The target is a WXG100 family type VII secretion target from Microbacteriaceae.

Target sequence: MAGVIADPKDLRNVRSALDRCQKDIDRALAQVRGTLRSANWRDDRRVKFEKDLESLLGSIARFSKDADELKTYLGRKADELDRFLSN

Starting antibody Fv, numbered sequentially along each chain: VH: EVQLVQSGAEVKKPGSSVKVSCKASGGTSSSYSVNWVRQAPGQGLEWMGGIALYVGEINYAQKFQGRVTITADESTSTAYMELSSLRSEDTAVYFCARALGVFTLNLLIWGQGTMVTVSS VL: QSVLTQPPSASGTPGLRVTISCSGSSSNTGDSTVNWYQHLPGTAPKLLIHSNNERPSGVPDRFSGSKSGTSASLAISGLQSEDEADYYCAAVYLLTGSLVFGGGTKLTVL

Predicted complex (target, then binder):
């Protein structure tokens, strides 16, 4: 297709991959939180790790917000391209 | 555009239990959590707990641990909060709220609230 | 048990700036994130600020948040009569998946 900058199928594939990435991250972080909650570990290194982990979770929350916005864009763009290409 | 619709107002006697439902409509594919927040008359907001639907994690505020049970039925897109051993100070408006993402607790989408009155 | 302290009331003049404080200890606001909610009685609360200083889509930029150490602040510039409401800070503990609200501040616009 002359002038087409993207394949709508590829845009939807990227959206799906991003959705899976977010879900995998959520599951991994829930496991880390659960393991840490039950761990018999009390020292200054744990305190520092908890602070670093809290910061990481905040960064991942920001990533998830950006990913949600991108997924919305990719879905909308793919739908627009489908309508264009059906002519 | 997700909407959260809660069950209707209830009047309960001390010592009984109440179960409030929160049904999502409008569909979604994102990971999210459903959280319960209450406000007694003349008081502030209190987070009671929440459930992360994709991962199945449930967290309760310490004040309500042992009295509150939060569950979800994914087939009906409905979350539930049950509060037992009711007292007059449990009289409040109970809200459900949805956070996009499991860990942020950014409560963006709110139900209309359910008034629960506990009186003799 | 975590406690977030807000002034019970605040007031401001239309067109000017008001700030609402939220303070806690190093264990509740130090390394956690802070959210802010607007609550008009009879309605559901509305999220104004998340992640200390970020606005959700649709929230005017005259609302801003900041956090320094164990203290957080909500600022409202260009104050309007419709801003008269209750305002709550909330500490978000990402590690435990929990949230604690402050006591709330009733803002009056004079």
């Amino acid at each position: 297709m002359a002038g087409v900058i993207a394949d709508p199928k590829d845009l939807r594939n990227v959206r799906s991959a991003l959705d899976r990435c977010q879900k995998d991250i959520d599951r991994a972080l829930a496991q880390v939180r659960g393991t840490l909650r039950s761990a018999n570990w009390r020292d200054d290194r744990r305190v520092k790790f908890e602070k670093d982990l809290e910061s990481l979770l905040g960064s991942i929350a920001r990533f998830s917000k950006d990913a949600d916005e991108l997924k919305t864009y990719l879905g909308r763009k793919a739908d627009e391209l489908d309508r264009f290409l059906s002519n | 555009e997700v909407q959260l619709v809660q069950s209707g107002a209830e009047v309960k006697k001390p010592g009984s239990s109440v179960k409030v439902s929160c049904k999502a409509s409008g569909g979604t594919s994102s990971s999210y959590s459903v959280n319960w927040v209450r406000q007694a008359p003349g008081q502030g907001l209190e987070w009671m707990g929440g459930i992360a639907l994709y991962v199945g994690e449930i967290n309760y505020a310490q004040k309500f641990q042992g009295r509150v049970t939060i569950t979800a039925d994914e087939s009906t897109s409905t979350a539930y909060m049950e509060l037992s051993s009711l007292r007059s100070e449990d009289t409040a408006v109970y809200f459900c709220a949805r956070a996009l993402g499991v860990f942020t607790l950014n409560l963006l989408i709110w139900g209309q609230g359910t008034m629960v009155t506990v009186s003799s | 048990q975590s406690v977030l302290t807000q002034p019970p009331s605040a007031s401001g003049t239309p067109g000017l700036r008001v700030t609402i404080s939220c303070s806690g200890s190093s264990s509740n606001t130090g390394d956690s994130t802070v959210n802010w909610y607007q609550h008009l009685p009879g309605t559901a609360p509305k999220l104004l600020i998340h992640s200390n200083n970020e606005r959700p889509s649709g929230v005017p930029d005259r609302f801003s948040g900041s956090k320094s150490g164990t203290s957080a602040s909500l600022a409202i510039s260009g104050l309007q009569s419709e801003d008269e409401a209750d305002y709550y800070c909330a500490a978000v503990y990402l590690l435990t998946g929990s949230l604690v609200f402050g006591g709330g501040t009733k803002l009056t616009v004079l």

All structures and outcomes here come from computed predictions, and no affinity has been measured.

## Trial 1: VL L95D

VL L95D, in CDR-L3, is predicted to weaken binding sharply. The leucine rests against target E50 and L53, and its backbone hydrogen-bonds to target E54. The variant cannot be placed reliably, but aspartate probably suffers for removing a hydrophobic surface and bringing negative charge near two glutamates.

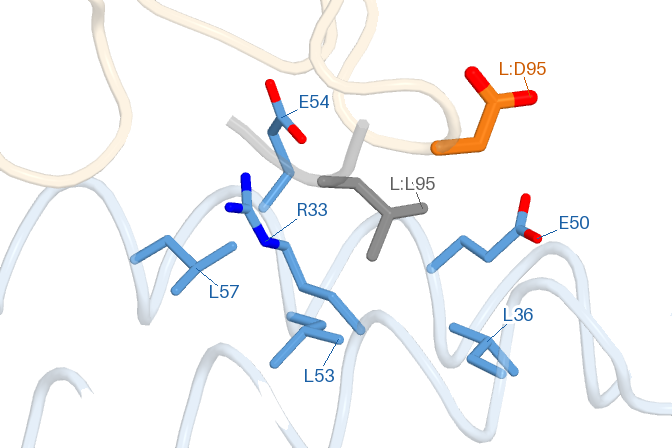
VL L95D laid onto the earlier pose near target E50, L53 and E54, with the old side chain gray, the new one orange and target residues blue. Dashes in these pictures mark polar contacts in a single prediction; only those that persist from model to model count as bonds in the text.

## Trial 2: VH S30R + VL L95I + VL T96E

This combination leaves predicted binding about the same. In CDR-L3, I95 sits against target R33, L36 and L53, and both it and E96 form backbone hydrogen bonds to target R37. VH R30, like the serine, only grazes the target. Two links disappear, VH S31 to target D26 and VL E54 to target R62, so gains and losses may cancel.

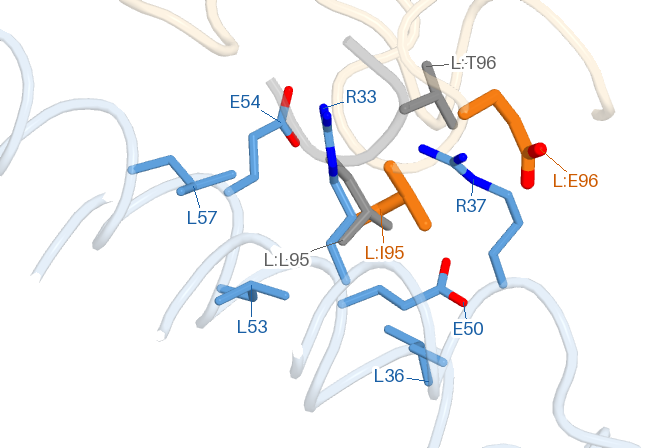
VL L95I + VL T96E beside target R33, L36, R37 and L53.

## Trial 3: VL L95P

With VL L95P, the design is less likely to bind, by the model. No dependable pose emerges. Proline restricts the backbone and has no amide hydrogen to donate, which could disturb the loop where leucine's backbone bonds to target E54.

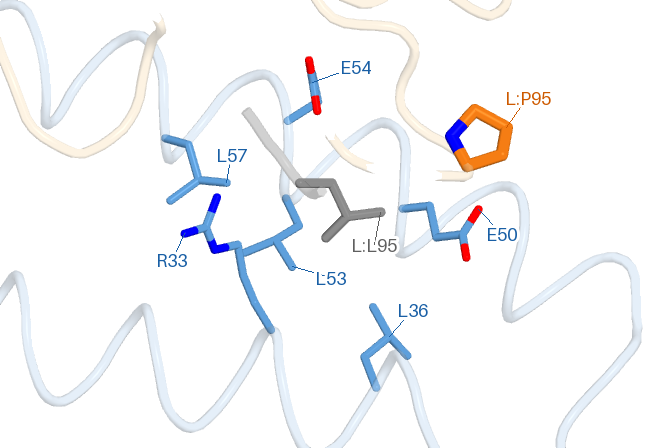
VL L95P laid onto the earlier pose, near target E50, L53 and E54.

## Trial 4: VH V55N + VH E57D + VL L94F

Together, these changes are predicted to weaken binding. In the template's CDR-H2, V55 lies against target D26, R27 and A30, and E57 forms a salt bridge with target R33. VL L94 contacts target E54 and L57 and bonds to target R33 through its backbone. The shorter aspartate might miss the salt bridge, but the pose is uncertain and no single change can be blamed.

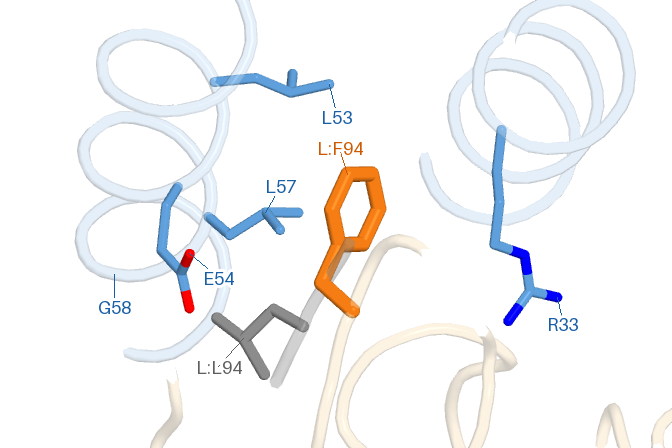
VL L94F with target R33, E54 and L57.

## Trial 5: VH S29K + VH E57V + VL L94A

The model rates this variant less likely to bind. It yields no trustworthy pose, and VH S29 only brushes target D19 to begin with. Valine cannot pair with the charge of target R33, and alanine offers little surface to target L57, so either could contribute.

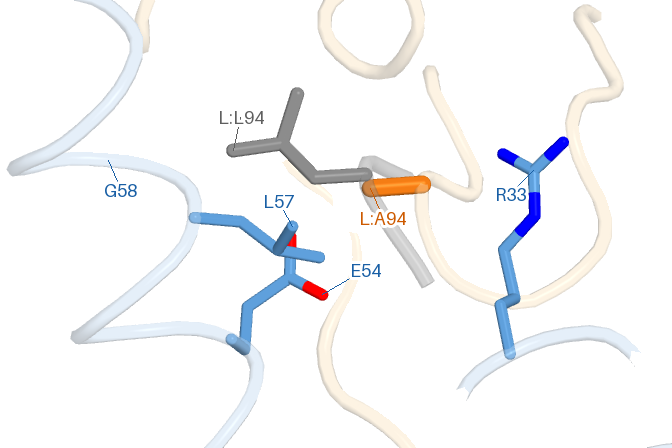
VL L94A with target R33, E54 and L57.

## Trial 6: VH E57R + VL D31E + VL L95Y

Predicted binding weakens greatly with these changes. Arginine puts a positive charge where VH E57 pairs with target R33, making repulsion a plausible cause. However, tyrosine also replaces the leucine against target L53, and VL D31, which skims target E54, grows longer. The variant has no reliable pose to help separate these effects.

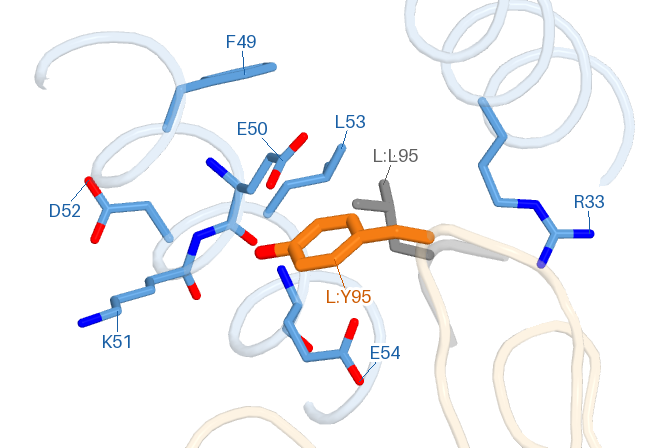
VL L95Y laid onto the earlier pose, near target E50, L53 and E54.

## Trial 7: VH N59Q

VH N59Q, in CDR-H2, makes little difference to predicted binding. Asparagine hydrogen-bonds to target R37, while the longer glutamine only brushes it. That bond appears dispensable.

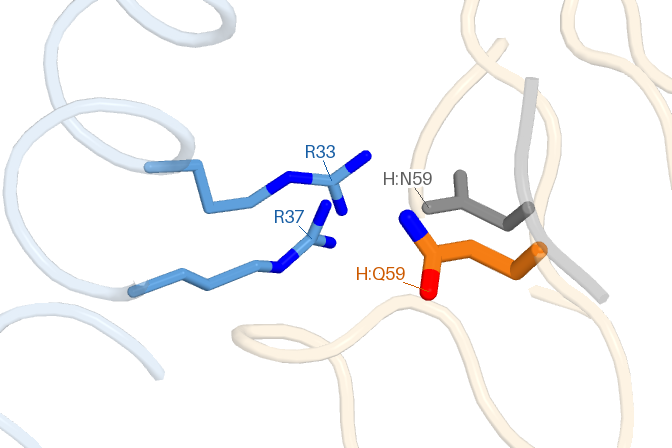
VH N59Q near target R33 and R37.

## Trial 8: VL L95W

With VL L95W, the design is about as likely to bind, by the model. Tryptophan keeps the contacts with target E50 and L53 and adds target R33 and L36, while the backbone bond moves from target E54 to R37. There seems to be room for a large ring, so bulk alone is unlikely to explain trial 6.

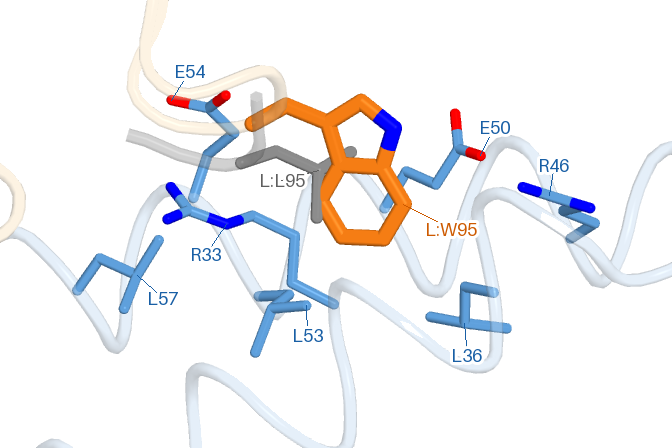
VL L95W among target R33, L36, E50 and L53.

## Trial 9: VH V102N

Predicted binding holds roughly steady with VH V102N, in CDR-H3. Asparagine keeps valine's contact with target D26 and adds a hydrogen bond to it, while VH E57 settles against target A30. A polar side chain fits here, though its new bond may only repay the cost of shedding water.

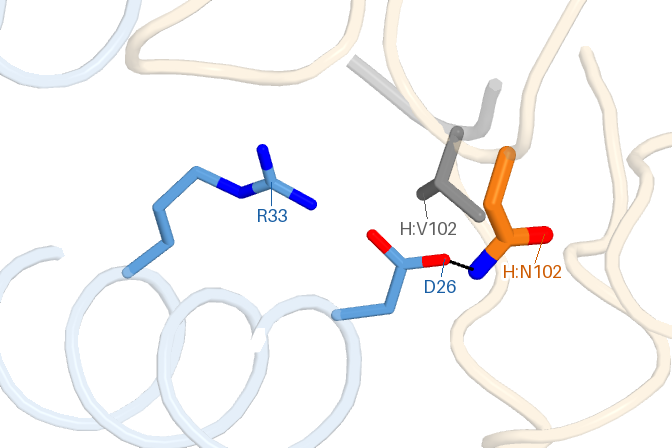
VH V102N near target D26 and R33.

## Trial 10: VL L94W

VL L94W neither clearly strengthens nor weakens predicted binding. The ring preserves leucine's interactions and adds packing against target R33 and L53. Meanwhile, VL L95 loses target E50 and L53, and the salt bridge from VL E54 to target R62 breaks. Tryptophan may simply take over space from its neighbor.

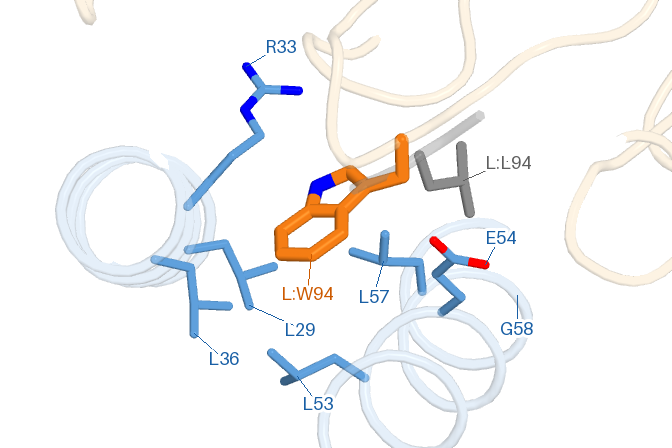
VL L94W among target R33, L53, E54 and L57.

## Trial 11: VL D31S + VL S32L + VL L94Y

By the model, this trio is about as likely to bind as the template. Y94 lies along target L57, G58 and A61, with backbone bonds to target R33 and E54. In CDR-L1, position 31 loses its faint contact with target E54, and position 32 stays marginal. Another aromatic thus appears tolerated at VL 94.

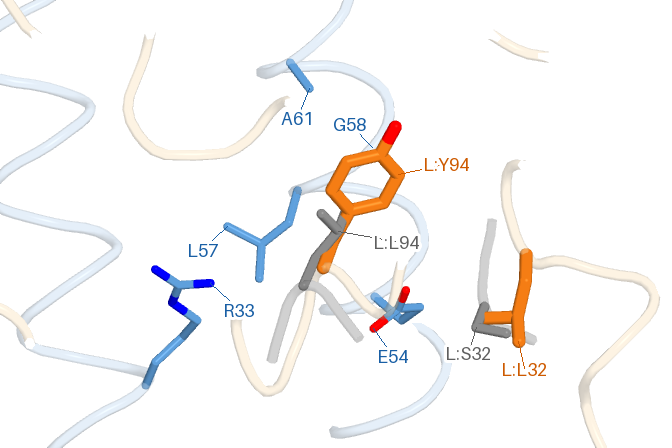
VL L94Y + VL S32L with target R33, E54, L57, G58 and A61.

## Trial 12: VL V92L

VL V92L leaves predicted binding essentially unchanged. Neither side chain at this CDR-L3 position makes lasting contact with the target, so the extra carbon has little to act on.

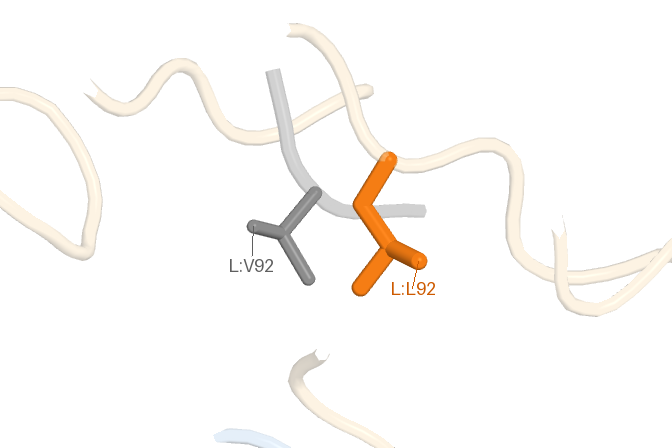
VL V92L, with no target residue close enough to be drawn.

## Trial 13: VH S31G

The likelihood of binding hardly moves, by the model, with VH S31G. Removing this CDR-H1 hydroxyl costs the hydrogen bond to target D26, and VH Y54 stops packing against target R27. Neither interaction seems essential.

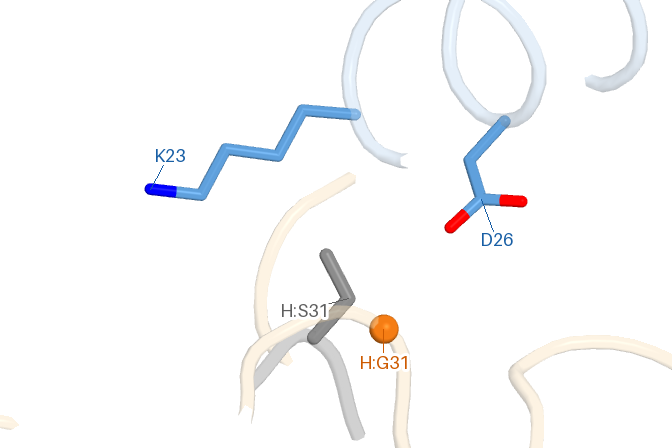
VH S31G near target K23 and D26.

## Trial 14: VL Y93F

VL Y93F has no clear effect on predicted binding. The CDR-L3 tyrosine has no stable target contact, and phenylalanine only grazes target E54. The bridge from VL E54 to target R62 again disappears at no apparent cost.

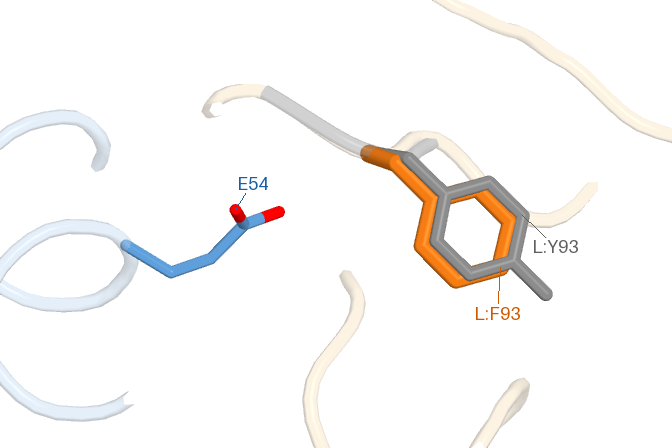
VL Y93F near target E54.

## Trial 15: VL L94I

VL L94I is predicted to strengthen binding, and this design becomes the template. Isoleucine keeps leucine's backbone bond to target R33 and its packing against target E54 and L57. Elsewhere, VL L95 gains packing on target E54 and VH S30 bonds to target K71, while VH Y54 loses packing on target R27. Branching nearer the backbone may seat the loop better, though the contacts at position 94 do not explain the gain.

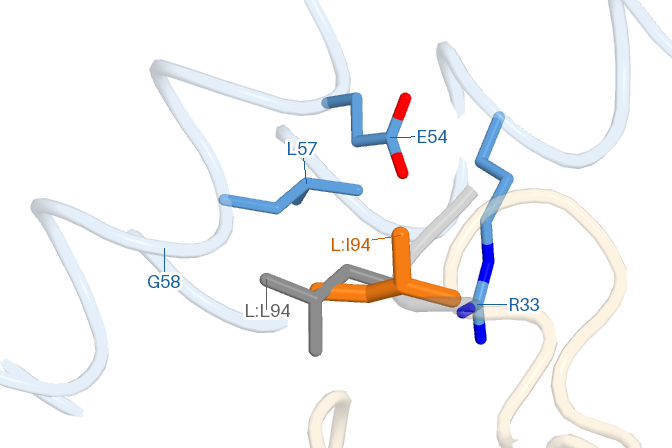
VL L94I with target R33, E54 and L57.

## Trial 16: VH A52F + VH V102S + VL G97A

This set makes the design more likely to bind, by the model, and all three changes join the template. VH F52 in CDR-H2 and VL A97 in CDR-L3 both press against target R33, where the smaller residues made little or no contact. Arginine's long carbon chain and flat tip suit such nonpolar partners. VH S102 trades packing on target D26 for a hydrogen bond to target S64.

VH Y54 also packs against and bonds to target R27, and VH E57 meets target A30. VH F103 lets go of target D26 and A30, and VH S30 of target K71. Enclosing R33 may drive the gain, but no change is tested alone.

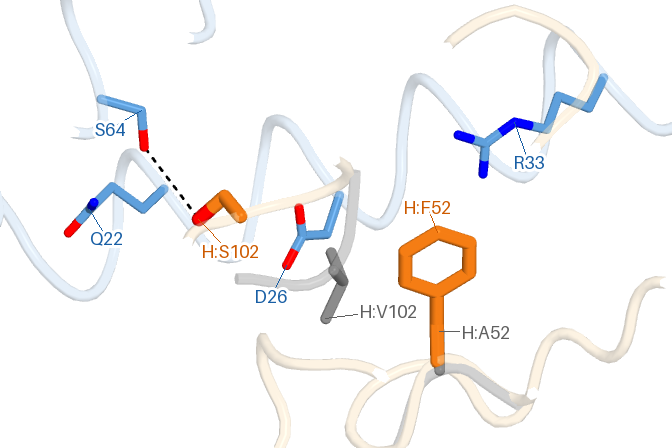
VH V102S + VH A52F near target D26, R33 and S64, with the old binder laid onto the new pose.

## Trial 17: VH V55W

VH V55W makes the design far less likely to bind, by the model. Valine sits close against the target helix at D26, R27 and A30, where tryptophan probably cannot fit. Crowding remains an inference, since the variant has no convincing pose.

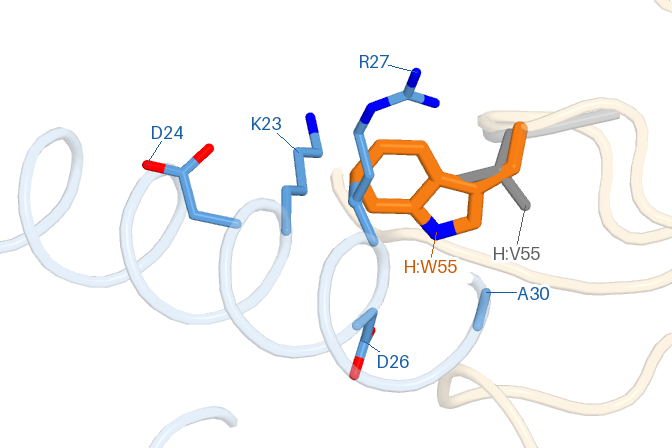
VH V55W with target D26, R27 and A30.

## Trial 18: VL Y93R

VL Y93R is predicted to strengthen binding and is carried into the template. Tyrosine grazes target E54, and arginine lightly touches both target E50 and E54. Packing is lost between VH T104 and target A61, and between VL D31 and target E54. No salt bridge appears, but general attraction to the two glutamates could explain why arginine helps where phenylalanine, in an earlier template, does not.

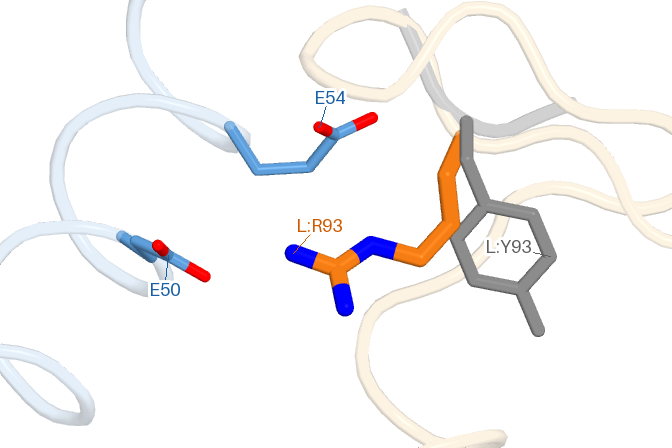
VL Y93R near target E50 and E54.

## What the predictions favor

The best design carries VH A52F + VH V102S + VL Y93R + VL L94I + VL G97A. By the model, it is far more likely to bind than the starting antibody, though its interface is predicted with only moderate confidence.

Final sequence: VH: EVQLVQSGAEVKKPGSSVKVSCKASGGTSSSYSVNWVRQAPGQGLEWMGGIFLYVGEINYAQKFQGRVTITADESTSTAYMELSSLRSEDTAVYFCARALGSFTLNLLIWGQGTMVTVSS VL: QSVLTQPPSASGTPGLRVTISCSGSSSNTGDSTVNWYQHLPGTAPKLLIHSNNERPSGVPDRFSGSKSGTSASLAISGLQSEDEADYYCAAVRILTASLVFGGGTKLTVL

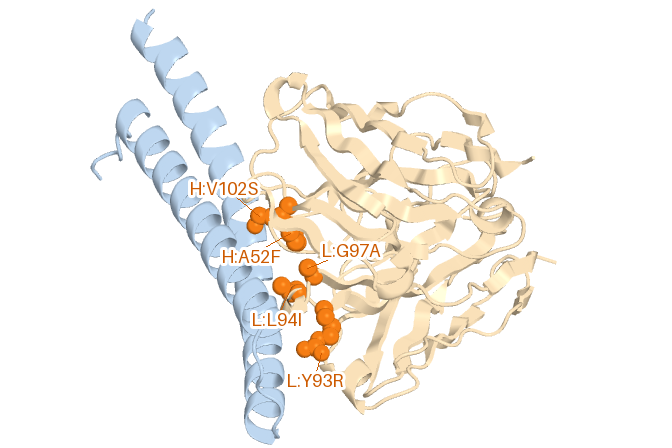
The final complex, with the target pale blue, the binder pale orange and the changed side chains as orange spheres.

The predictions favor surrounding target R33, with an acidic partner at VH 57, nonpolar contacts from VH F52 and VL A97, and backbone bonds from VL 94 and 95. Hydrophobic side chains at those last two positions cover target L36, L53 and L57, with isoleucine preferred at 94. Beside them, a positive charge at VL 93 suits target E50 and E54.

Along the helices, VH F103 covers target I25, L29, I60 and A61, and VH Y54 lies against target K23 and R27, though neither is varied here. A compact valine fits at VH 55, and a small polar serine at VH 102 bonds to target D26 and S64.

The predictions argue against aspartate or proline at VL 95 and tryptophan at VH 55. Replacing VH E57 also looks risky: every variant that does so is predicted to bind more weakly, although each carries other changes too.